Researcher: A phenylalanine on one of the target's strands sits at the heart of this site. The target is the toxin component of a toxin-antitoxin system from Actinomycetota, possibly just one domain, and the binder is a nanobody.

Target: MASERVFVLDQVPQRHPNVTKDDAATAWNHCLACTPAFDKDPDRYIAIGIDGKGRYVELVVIRKPGGLWLVIHAQTPPEQDIKRRLGFGRGN

Starting nanobody: QVQLQESGGGLVQAGGSLRLSCAASGNNLVDLEMGWYRQAPGKEREFVAAIGTSGDTEYADSVKGRFTISRDNAKNTVYLQMNSLKPEDTAVYYCASFNPDYWGQGTQVTVSS

Here is the predicted structure of the unmutated complex.
């Protein structure tokens, strides 16, 4: 995805201080697995990416108008149910 | 129940400057991530700038270095300073909050060559 912007909400480092805004943005920009969170919000995605520290980071992002991705949640390591939903780690 | 009202739009010559304001009523903006979008006729709405509650900012590439978003929590207002305006900046500019989503009604900016 070329030239799109990422904005990370302050709640990310507030809730998970070991993941900075730069870590979360880097992980989204290096997304390894991503799927829509289909339920009631087609603009919401769950993902796993790699940050600049080499950690797998679980992400929740929202697609906003005008080429913006909004990161509303990030944590490391990813939860097992999120890994399962993304098919992440199978065959390891 | 946040109501957002933009002001400061108008007609300006290329190379000129305008400052847009976004005033909130009903609630304080201090706890909201805020931003500006724009939409030219026949185009999709485009992200312009965002500002976090701690003051961190993000800009679209097309406006970086020319536009500055800021907030004045004492006045419950967010600003967009637009410098070095170009005809391609002509659009309706919308103030918005991100989480939750509230939108203003928009203010027209027209940049003549």
């Amino acid at each position: 995805m070329a030239s799109e912007r990422v904005f990370v909400l302050d709640q990310v480092p507030q809730r998970h201080p070991n993941v900075t805004k730069d870590d979360a943005a880097t992980a989204w920009n290096h997304c390894l697995a991503c799927t829509p969170a289909f339920d009631k919000d087609p603009d919401r995605y769950i993902a796993i990416g790699i940050d600049g520290k080499g950690r797998y980071v679980e992400l929740v992002v929202i697609r906003k108008p005008g080429g913006l991705w909004l990161v509303i949640h990030a944590q490391t390591p990813p939860e097992q149910d999120i890994k399962r939903r993304l098919g992440f780690g199978r065959g390891n | 129940q946040v109501q957002l009202q933009e002001s400061g739009g108008g007609l300006v010559q290329a190379g000129g400057s305008l400052r847009l304001s976004c005033a909130a009523s009903g609630n304080n903006l201090v706890d909201l991530e805020m931003g500006w979008y724009r939409q030219a006729p026949g185009k999709e709405r485009e992200f312009v700038a965002a500002i976090g509650t701690s003051g961190d900012t993000e800009y679209a590439d097309s406006v970086k270095g020319r536009f500055t978003i800021s907030r004045d929590n004492a006045k419950n207002t967010v600003y967009l300073q637009m410098n070095s305006l170009k005809p391609e900046d002509t659009a309706v500019y919308y103030c918005a909050s991100f989480n939750p989503d509230y939108w203003g009604q928009g203010t027209q900016v027209t940049v003549s060559s």

Numbering runs sequentially along each chain, without an antibody scheme. How do the two meet?

Modeller: The target's Phe7 lies against the binder's CDR1 and CDR2, with target charges at Arg5, Asp10 and Lys21. CDR3 reaches the target's Leu9, Lys64, Leu68 and Leu70. All structures and binding effects here are computed, and only experiments could confirm them. Each design is compared with the template, the leading binder at that point.

Researcher: Asp56 in CDR2 touches the target's Phe7, forms a salt bridge with its Lys21 and lies near its Asp10. What does D56Y do?

Modeller: It underperforms in silico, and no reliable binding pose emerges. Losing the salt bridge probably costs more than removing a like charge near Asp10 gains.

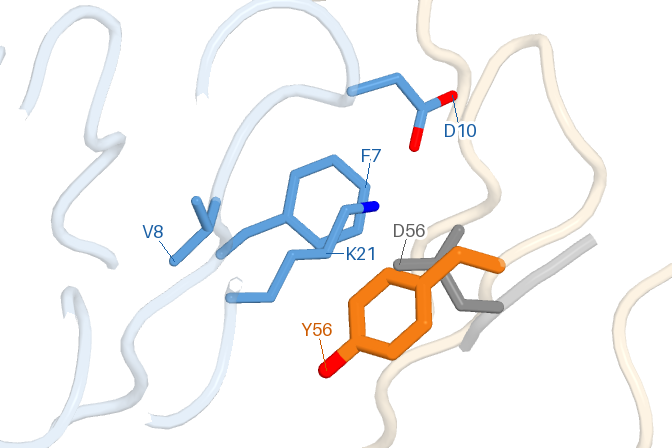
D56Y near target Phe7, Asp10 and Lys21, with the old side chain gray, the new one orange and target residues blue. Dashes in these pictures mark polar contacts in a single prediction; a bond that most other predictions lack is treated as absent in the text.

Researcher: Asn99 in CDR3 rests against the target's Leu9. What about N99L?

Modeller: Predicted binding is greatly improved, and this becomes the template. Leu99 keeps that contact, while the binder's Trp103 gains one with target Pro65. A nonpolar side chain likely suits this greasy patch better than an amide.

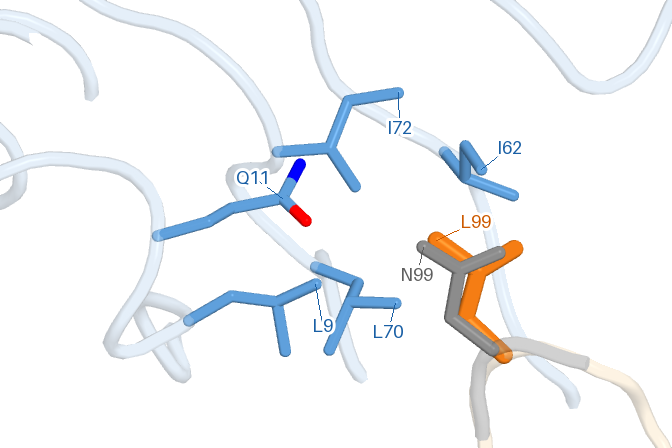
N99L with target Leu9, Ile62, Leu70 and Ile72.

Researcher: With Leu99 against target Leu9, how does L99W fare?

Modeller: It ranks worse. Tryptophan reaches the target's Leu9, Ile62, Leu70 and Ile72, so the wider contact doesn't explain the result. The ring may be too bulky to sit comfortably.

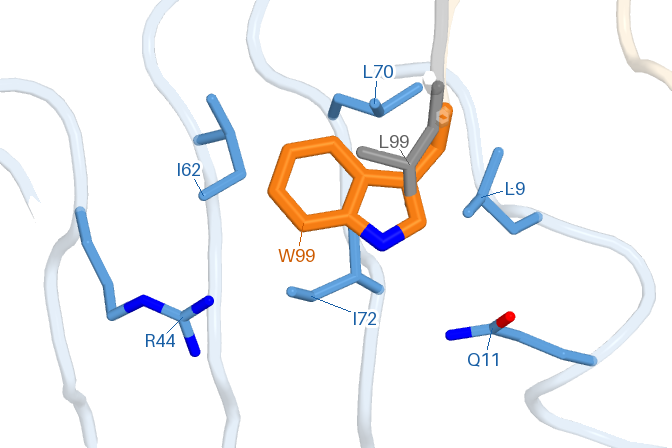
L99W with target Leu9, Ile62, Leu70 and Ile72.

Researcher: And L99I, at the same contact with target Leu9?

Modeller: Predicted binding is essentially unchanged, so leucine stays. Isoleucine leans on target Leu70 instead, suggesting that either medium-sized aliphatic residue can serve.

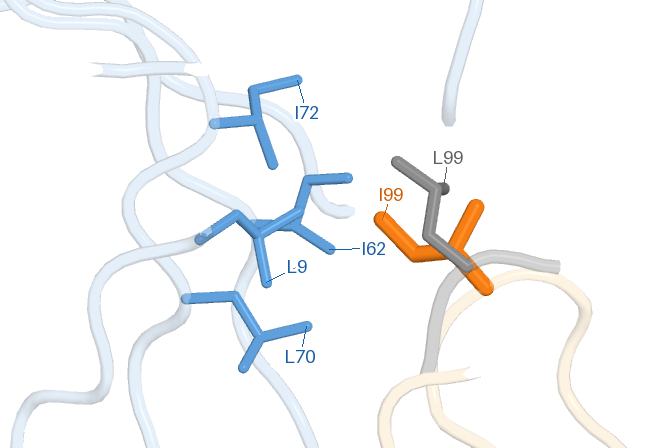
L99I with target Leu9, Ile62, Leu70 and Ile72.

Researcher: Consider A50W, D56I and E58Y together in CDR2. All the original residues touch target Phe7, while Asp56 pairs with target Lys21 and Glu58 with target Arg5.

Modeller: That design is a far poorer predicted binder, with no dependable pose. Lost charge pairing and crowding around Phe7 are plausible causes, but no single mutation can be blamed.

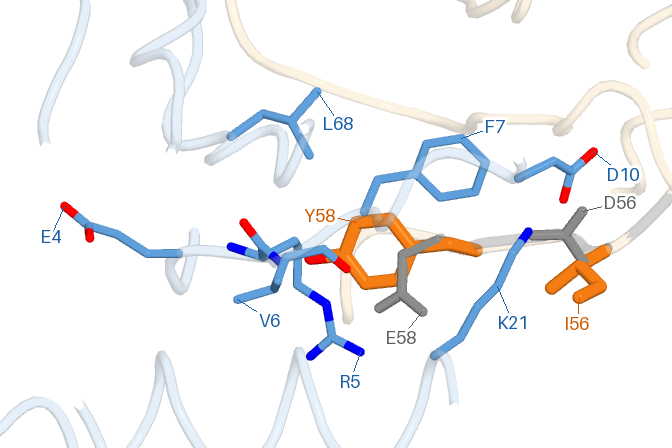
E58Y and D56I, laid onto the earlier design's pose, near target Arg5, Phe7 and Lys21.

Researcher: What about S54N, E58T and Y59H? Ser54 hydrogen-bonds to target Asp10, Glu58 meets target Arg5 and Phe7, and Tyr59 has a backbone hydrogen bond to that arginine.

Modeller: The combination ranks far worse, and its placement is uncertain. Removing the Glu58 salt bridge may matter, though the other mutations could also contribute.

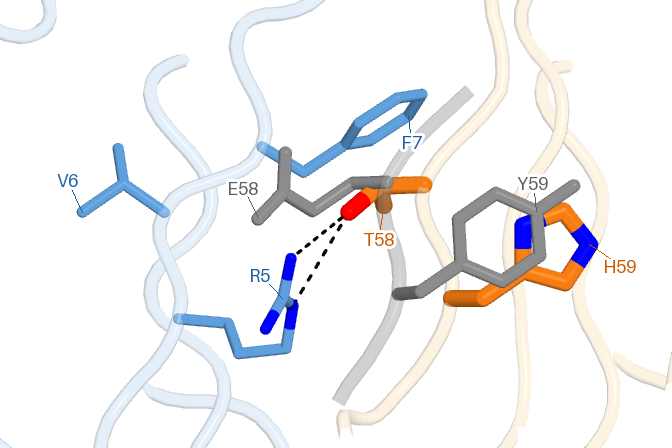
E58T and Y59H beside target Arg5, Val6 and Phe7.

Researcher: How does D56L alone do, replacing the aspartate that meets target Phe7 and Lys21?

Modeller: Predicted binding is sharply reduced, with no trustworthy pose. Leucine might complement Phe7, but it cannot pair with the lysine's charge, which seems more important.

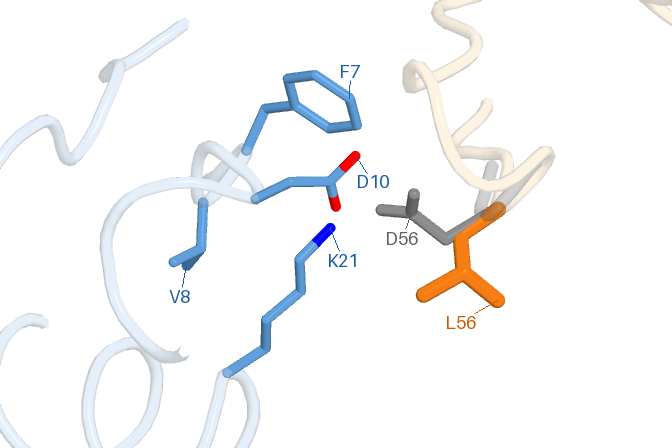
D56L near target Phe7, Asp10 and Lys21.

Researcher: Take N28S, T53Q and S54K. Asn28 in CDR1 has no lasting target contact, while Thr53 and Ser54 in CDR2 hydrogen-bond to target Asp10.

Modeller: This design outperforms the template in silico and replaces it. Gln53 keeps a backbone hydrogen bond and lies against Asp10, Lys54 only grazes it, and Ser28 makes no stable contact. The binder's Phe47 and Asp56 lose contact with target Gly66 and Phe7, respectively. Positive charge near Asp10 may help, but this design cannot apportion the credit.

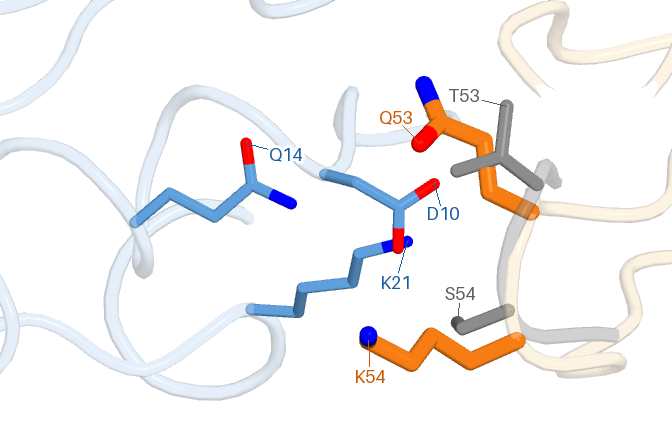
T53Q and S54K near target Asp10, Gln14 and Lys21.

Researcher: Glu33 in CDR1 touches the target's Phe7 and Leu9 and hydrogen-bonds to the backbone of its Asp10, despite their like charges. What happens with E33F?

Modeller: It underperforms badly in silico, leaving no convincing pose. A rigid ring without a polar tip may fit poorly beside that backbone.

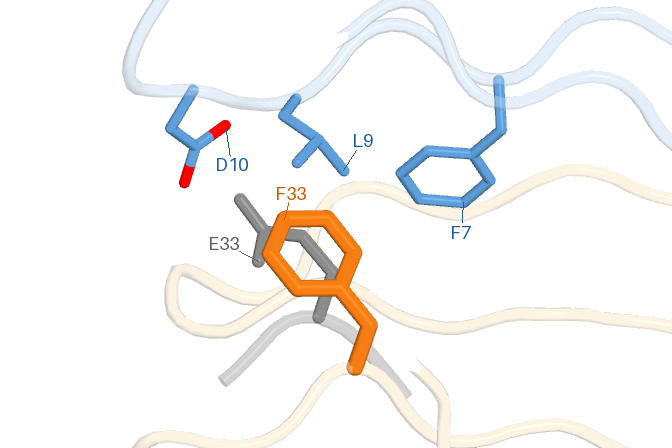
E33F beside target Phe7, Leu9 and Asp10.

Researcher: In this template, Asp56 lies against target Lys21 and keeps their salt bridge. And D56V?

Modeller: It ranks far worse. Valine only brushes Phe7 and Lys21, and the binder's Asp61 loses a hydrogen bond to target Ser3. Together with tyrosine and leucine, this points to a need for the acid.

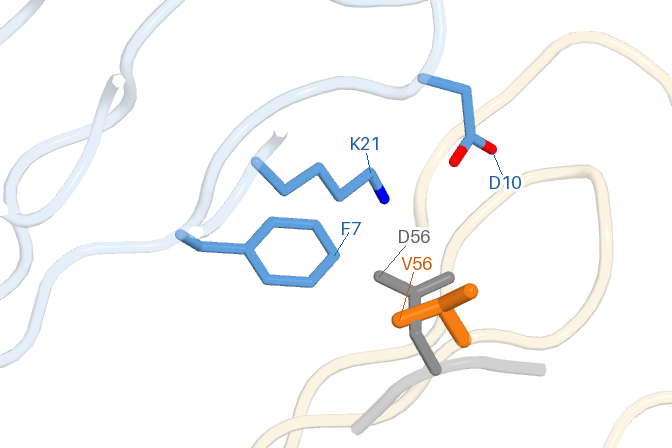
D56V near target Phe7, Asp10 and Lys21.

Researcher: Asp101 in CDR3 forms a salt bridge with the target's Lys64. What does D101A do?

Modeller: Predicted binding is about the same, and the template stays. Alanine scarcely reaches the lysine, and the binder's Trp103 leaves target Pro65. This salt bridge appears dispensable, perhaps because water competes for its charges.

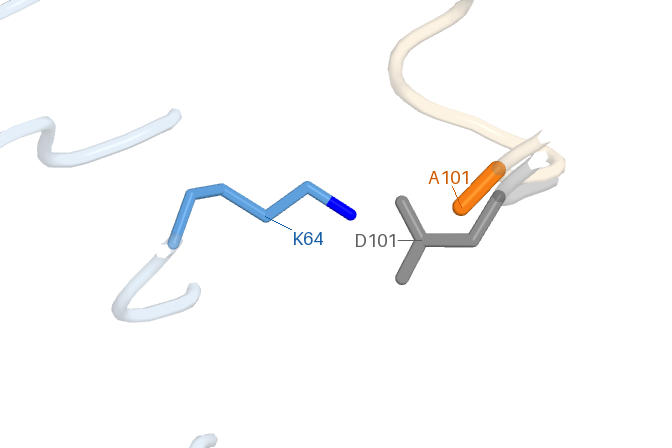
D101A beside target Lys64.

Researcher: Glu58 lies against the target's Phe7 and Arg5, pairing with the arginine. How about E58R?

Modeller: It is a much poorer predicted binder. Arg58 touches Phe7 and hydrogen-bonds to the backbone of target Glu4 and Val6, but the salt bridge goes, as does the backbone bond from binder Phe47 to target Gly66. Reversing the charge beside Arg5 likely outweighs the new bonds.

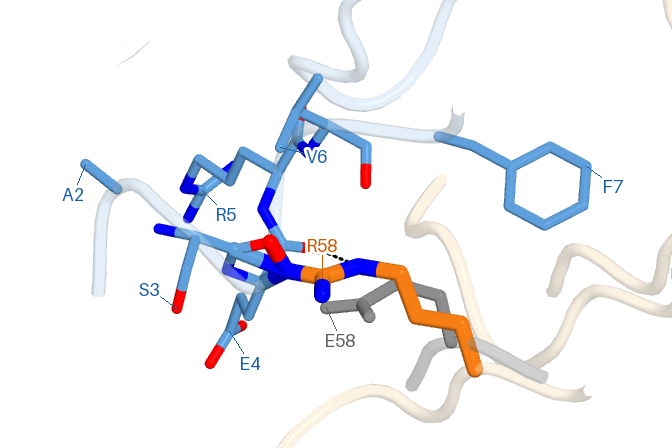
E58R with target Glu4, Arg5, Val6 and Phe7.

Researcher: Gln53 rests against target Asp10 and has a backbone hydrogen bond to it. What if Q53T restores the original residue?

Modeller: Predicted binding is reduced, even though threonine keeps the backbone bond and adds another hydrogen bond. So glutamine probably contributed to the earlier combined gain, perhaps through its snugger fit against Asp10.

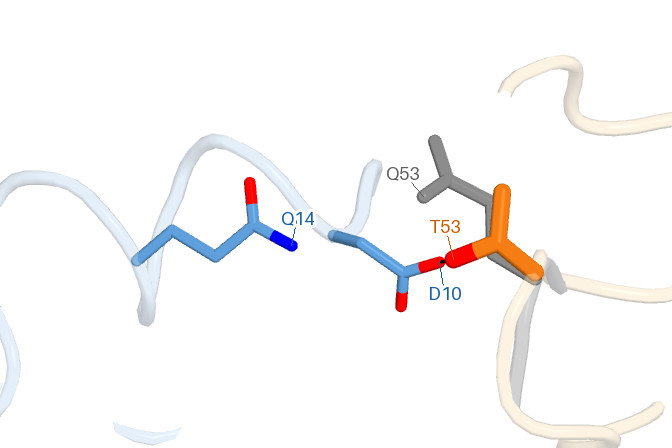
Q53T near target Asp10 and Gln14.

Researcher: Gly52 in CDR2 makes only glancing contact with target Phe7 and Asp10. What does G52S bring?

Modeller: It ranks better and becomes the template. Ser52 hydrogen-bonds to Asp10, and the binder's Lys54 settles against that residue with a backbone bond. Binder Phe47 regains target Gly66, while Glu33 and Gln53 give up some contact with Asp10, and Leu99 with Leu9. A small hydroxyl seems well placed to meet the carboxylate.

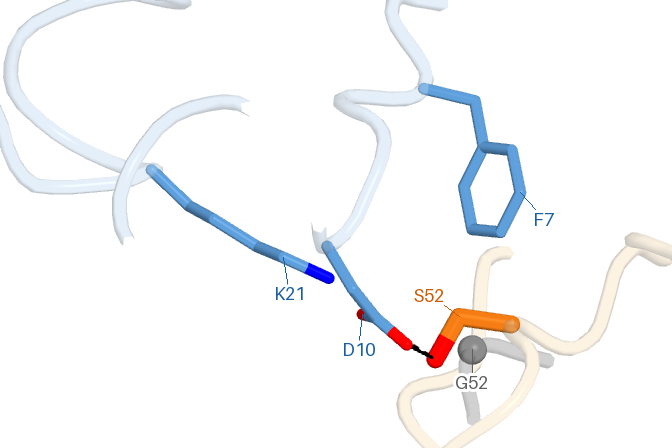
G52S near target Phe7, Asp10 and Lys21.

Researcher: Its neighbour Ile51 hardly reaches target Phe7. And I51L?

Modeller: That design underperforms in silico. Leucine is equally peripheral, while binder Ser52 gains contact with Phe7 and binder Phe47 loses target Gly66. The contacts offer no clear explanation, though isoleucine may support the loop better.

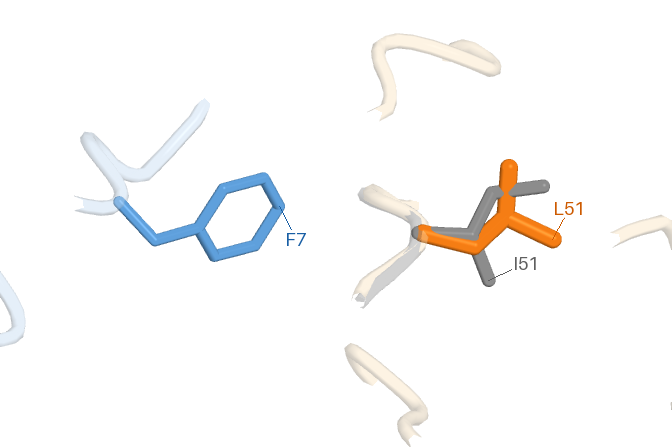
I51L near target Phe7.

Researcher: Glu33 still touches the target's Phe7 and Leu9, close to its Asp10. How does E33Y compare?

Modeller: It is a poorer predicted binder. Tyrosine touches all of those and bonds to the Asp10 backbone, but the binder's Phe98 loses its Phe7 contact and its backbone bond to target Lys64. Trp103 also leaves target Pro65. The ring may gain local contact by displacing CDR3.

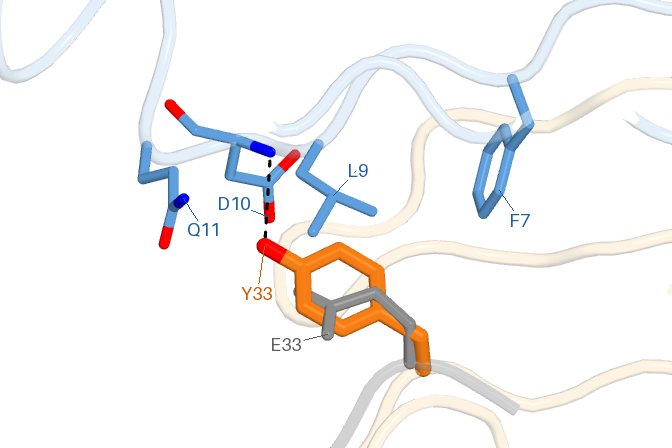
E33Y with target Phe7, Leu9, Asp10 and Gln11.

Researcher: Phe98 in CDR3 contacts the target's Phe7, Lys64, Leu68 and Leu70, with a backbone hydrogen bond to the lysine. What about F98Y?

Modeller: Predicted binding is reduced. Tyrosine keeps the other contacts but loses Phe7 and the backbone bond. Accommodating a hydroxyl in this mostly nonpolar spot may shift the residue.

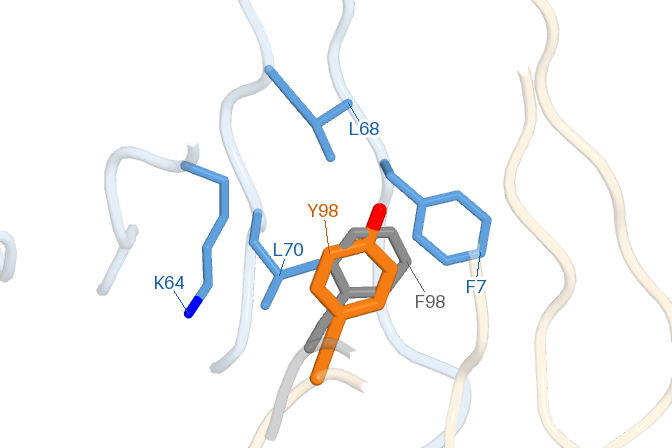
F98Y with target Phe7, Lys64, Leu68 and Leu70.

Researcher: What does E33R do, replacing the glutamate against target Phe7 and Leu9 and near Asp10?

Modeller: It ranks far worse, and no credible pose is found. Although its charge is opposite to Asp10's, arginine may be too large here, as both aromatic replacements seem to be.

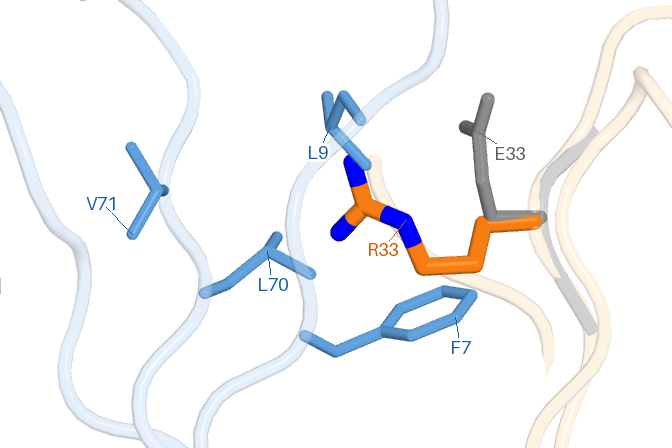
E33R, laid onto the earlier design's pose, near target Phe7, Leu9 and Leu70.

Researcher: And F98L, where the ring meets target Phe7, Lys64, Leu68 and Leu70?

Modeller: Predicted binding is roughly unchanged, so phenylalanine stays. Leucine keeps Phe7, Leu70 and the backbone bond to Lys64, although binder Leu99 loses Leu70. Aromaticity appears unnecessary if those contacts survive.

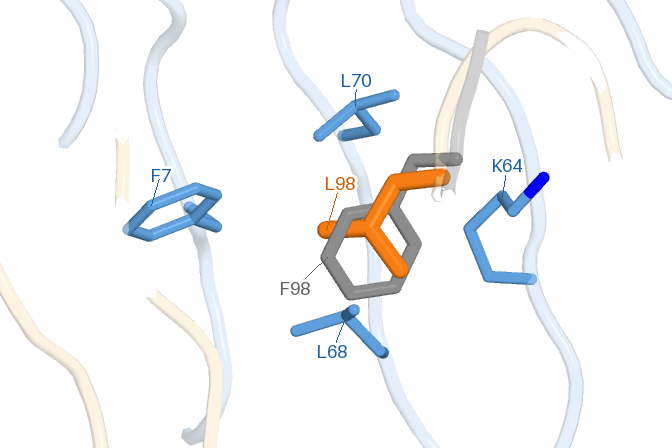
F98L with target Phe7, Lys64, Leu68 and Leu70.

Researcher: Which design leads overall?

Modeller: The one carrying N28S, G52S, T53Q, S54K and N99L. It ranks far better than the start and has a confidently predicted interface, with Leu99 now against the target's Ile62 and Leu70.

Final nanobody: QVQLQESGGGLVQAGGSLRLSCAASGNSLVDLEMGWYRQAPGKEREFVAAISQKGDTEYADSVKGRFTISRDNAKNTVYLQMNSLKPEDTAVYYCASFLPDYWGQGTQVTVSS

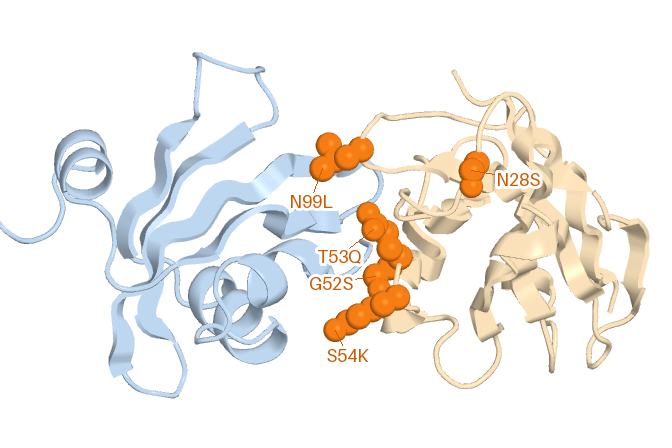
The final complex, with the target pale blue, the binder pale orange and side chains that differ from the start as orange spheres.

Researcher: What does this target want from a binder?

Modeller: The predictions favor nonpolar CDR3 side chains against the target's hydrophobic patch around Phe7, Ile62 and Leu70: phenylalanine or leucine at binder position 98, and leucine or isoleucine at 99. They favor acids at 56 and 58, pairing with target Lys21 and Arg5, whereas the acid at 101 is optional. Around target Asp10, they favor Ser52 and Gln53, with Lys54 alongside, though its own contribution is unresolved. Glu33 and Ile51 are best kept.

They disfavor large replacements at 33, hydrophobic residues at 56, charge reversal at 58, tyrosine at 98 and tryptophan at 99. Extra contacts alone do not improve predicted binding, and the fit of the neighbouring residues seems to matter as much.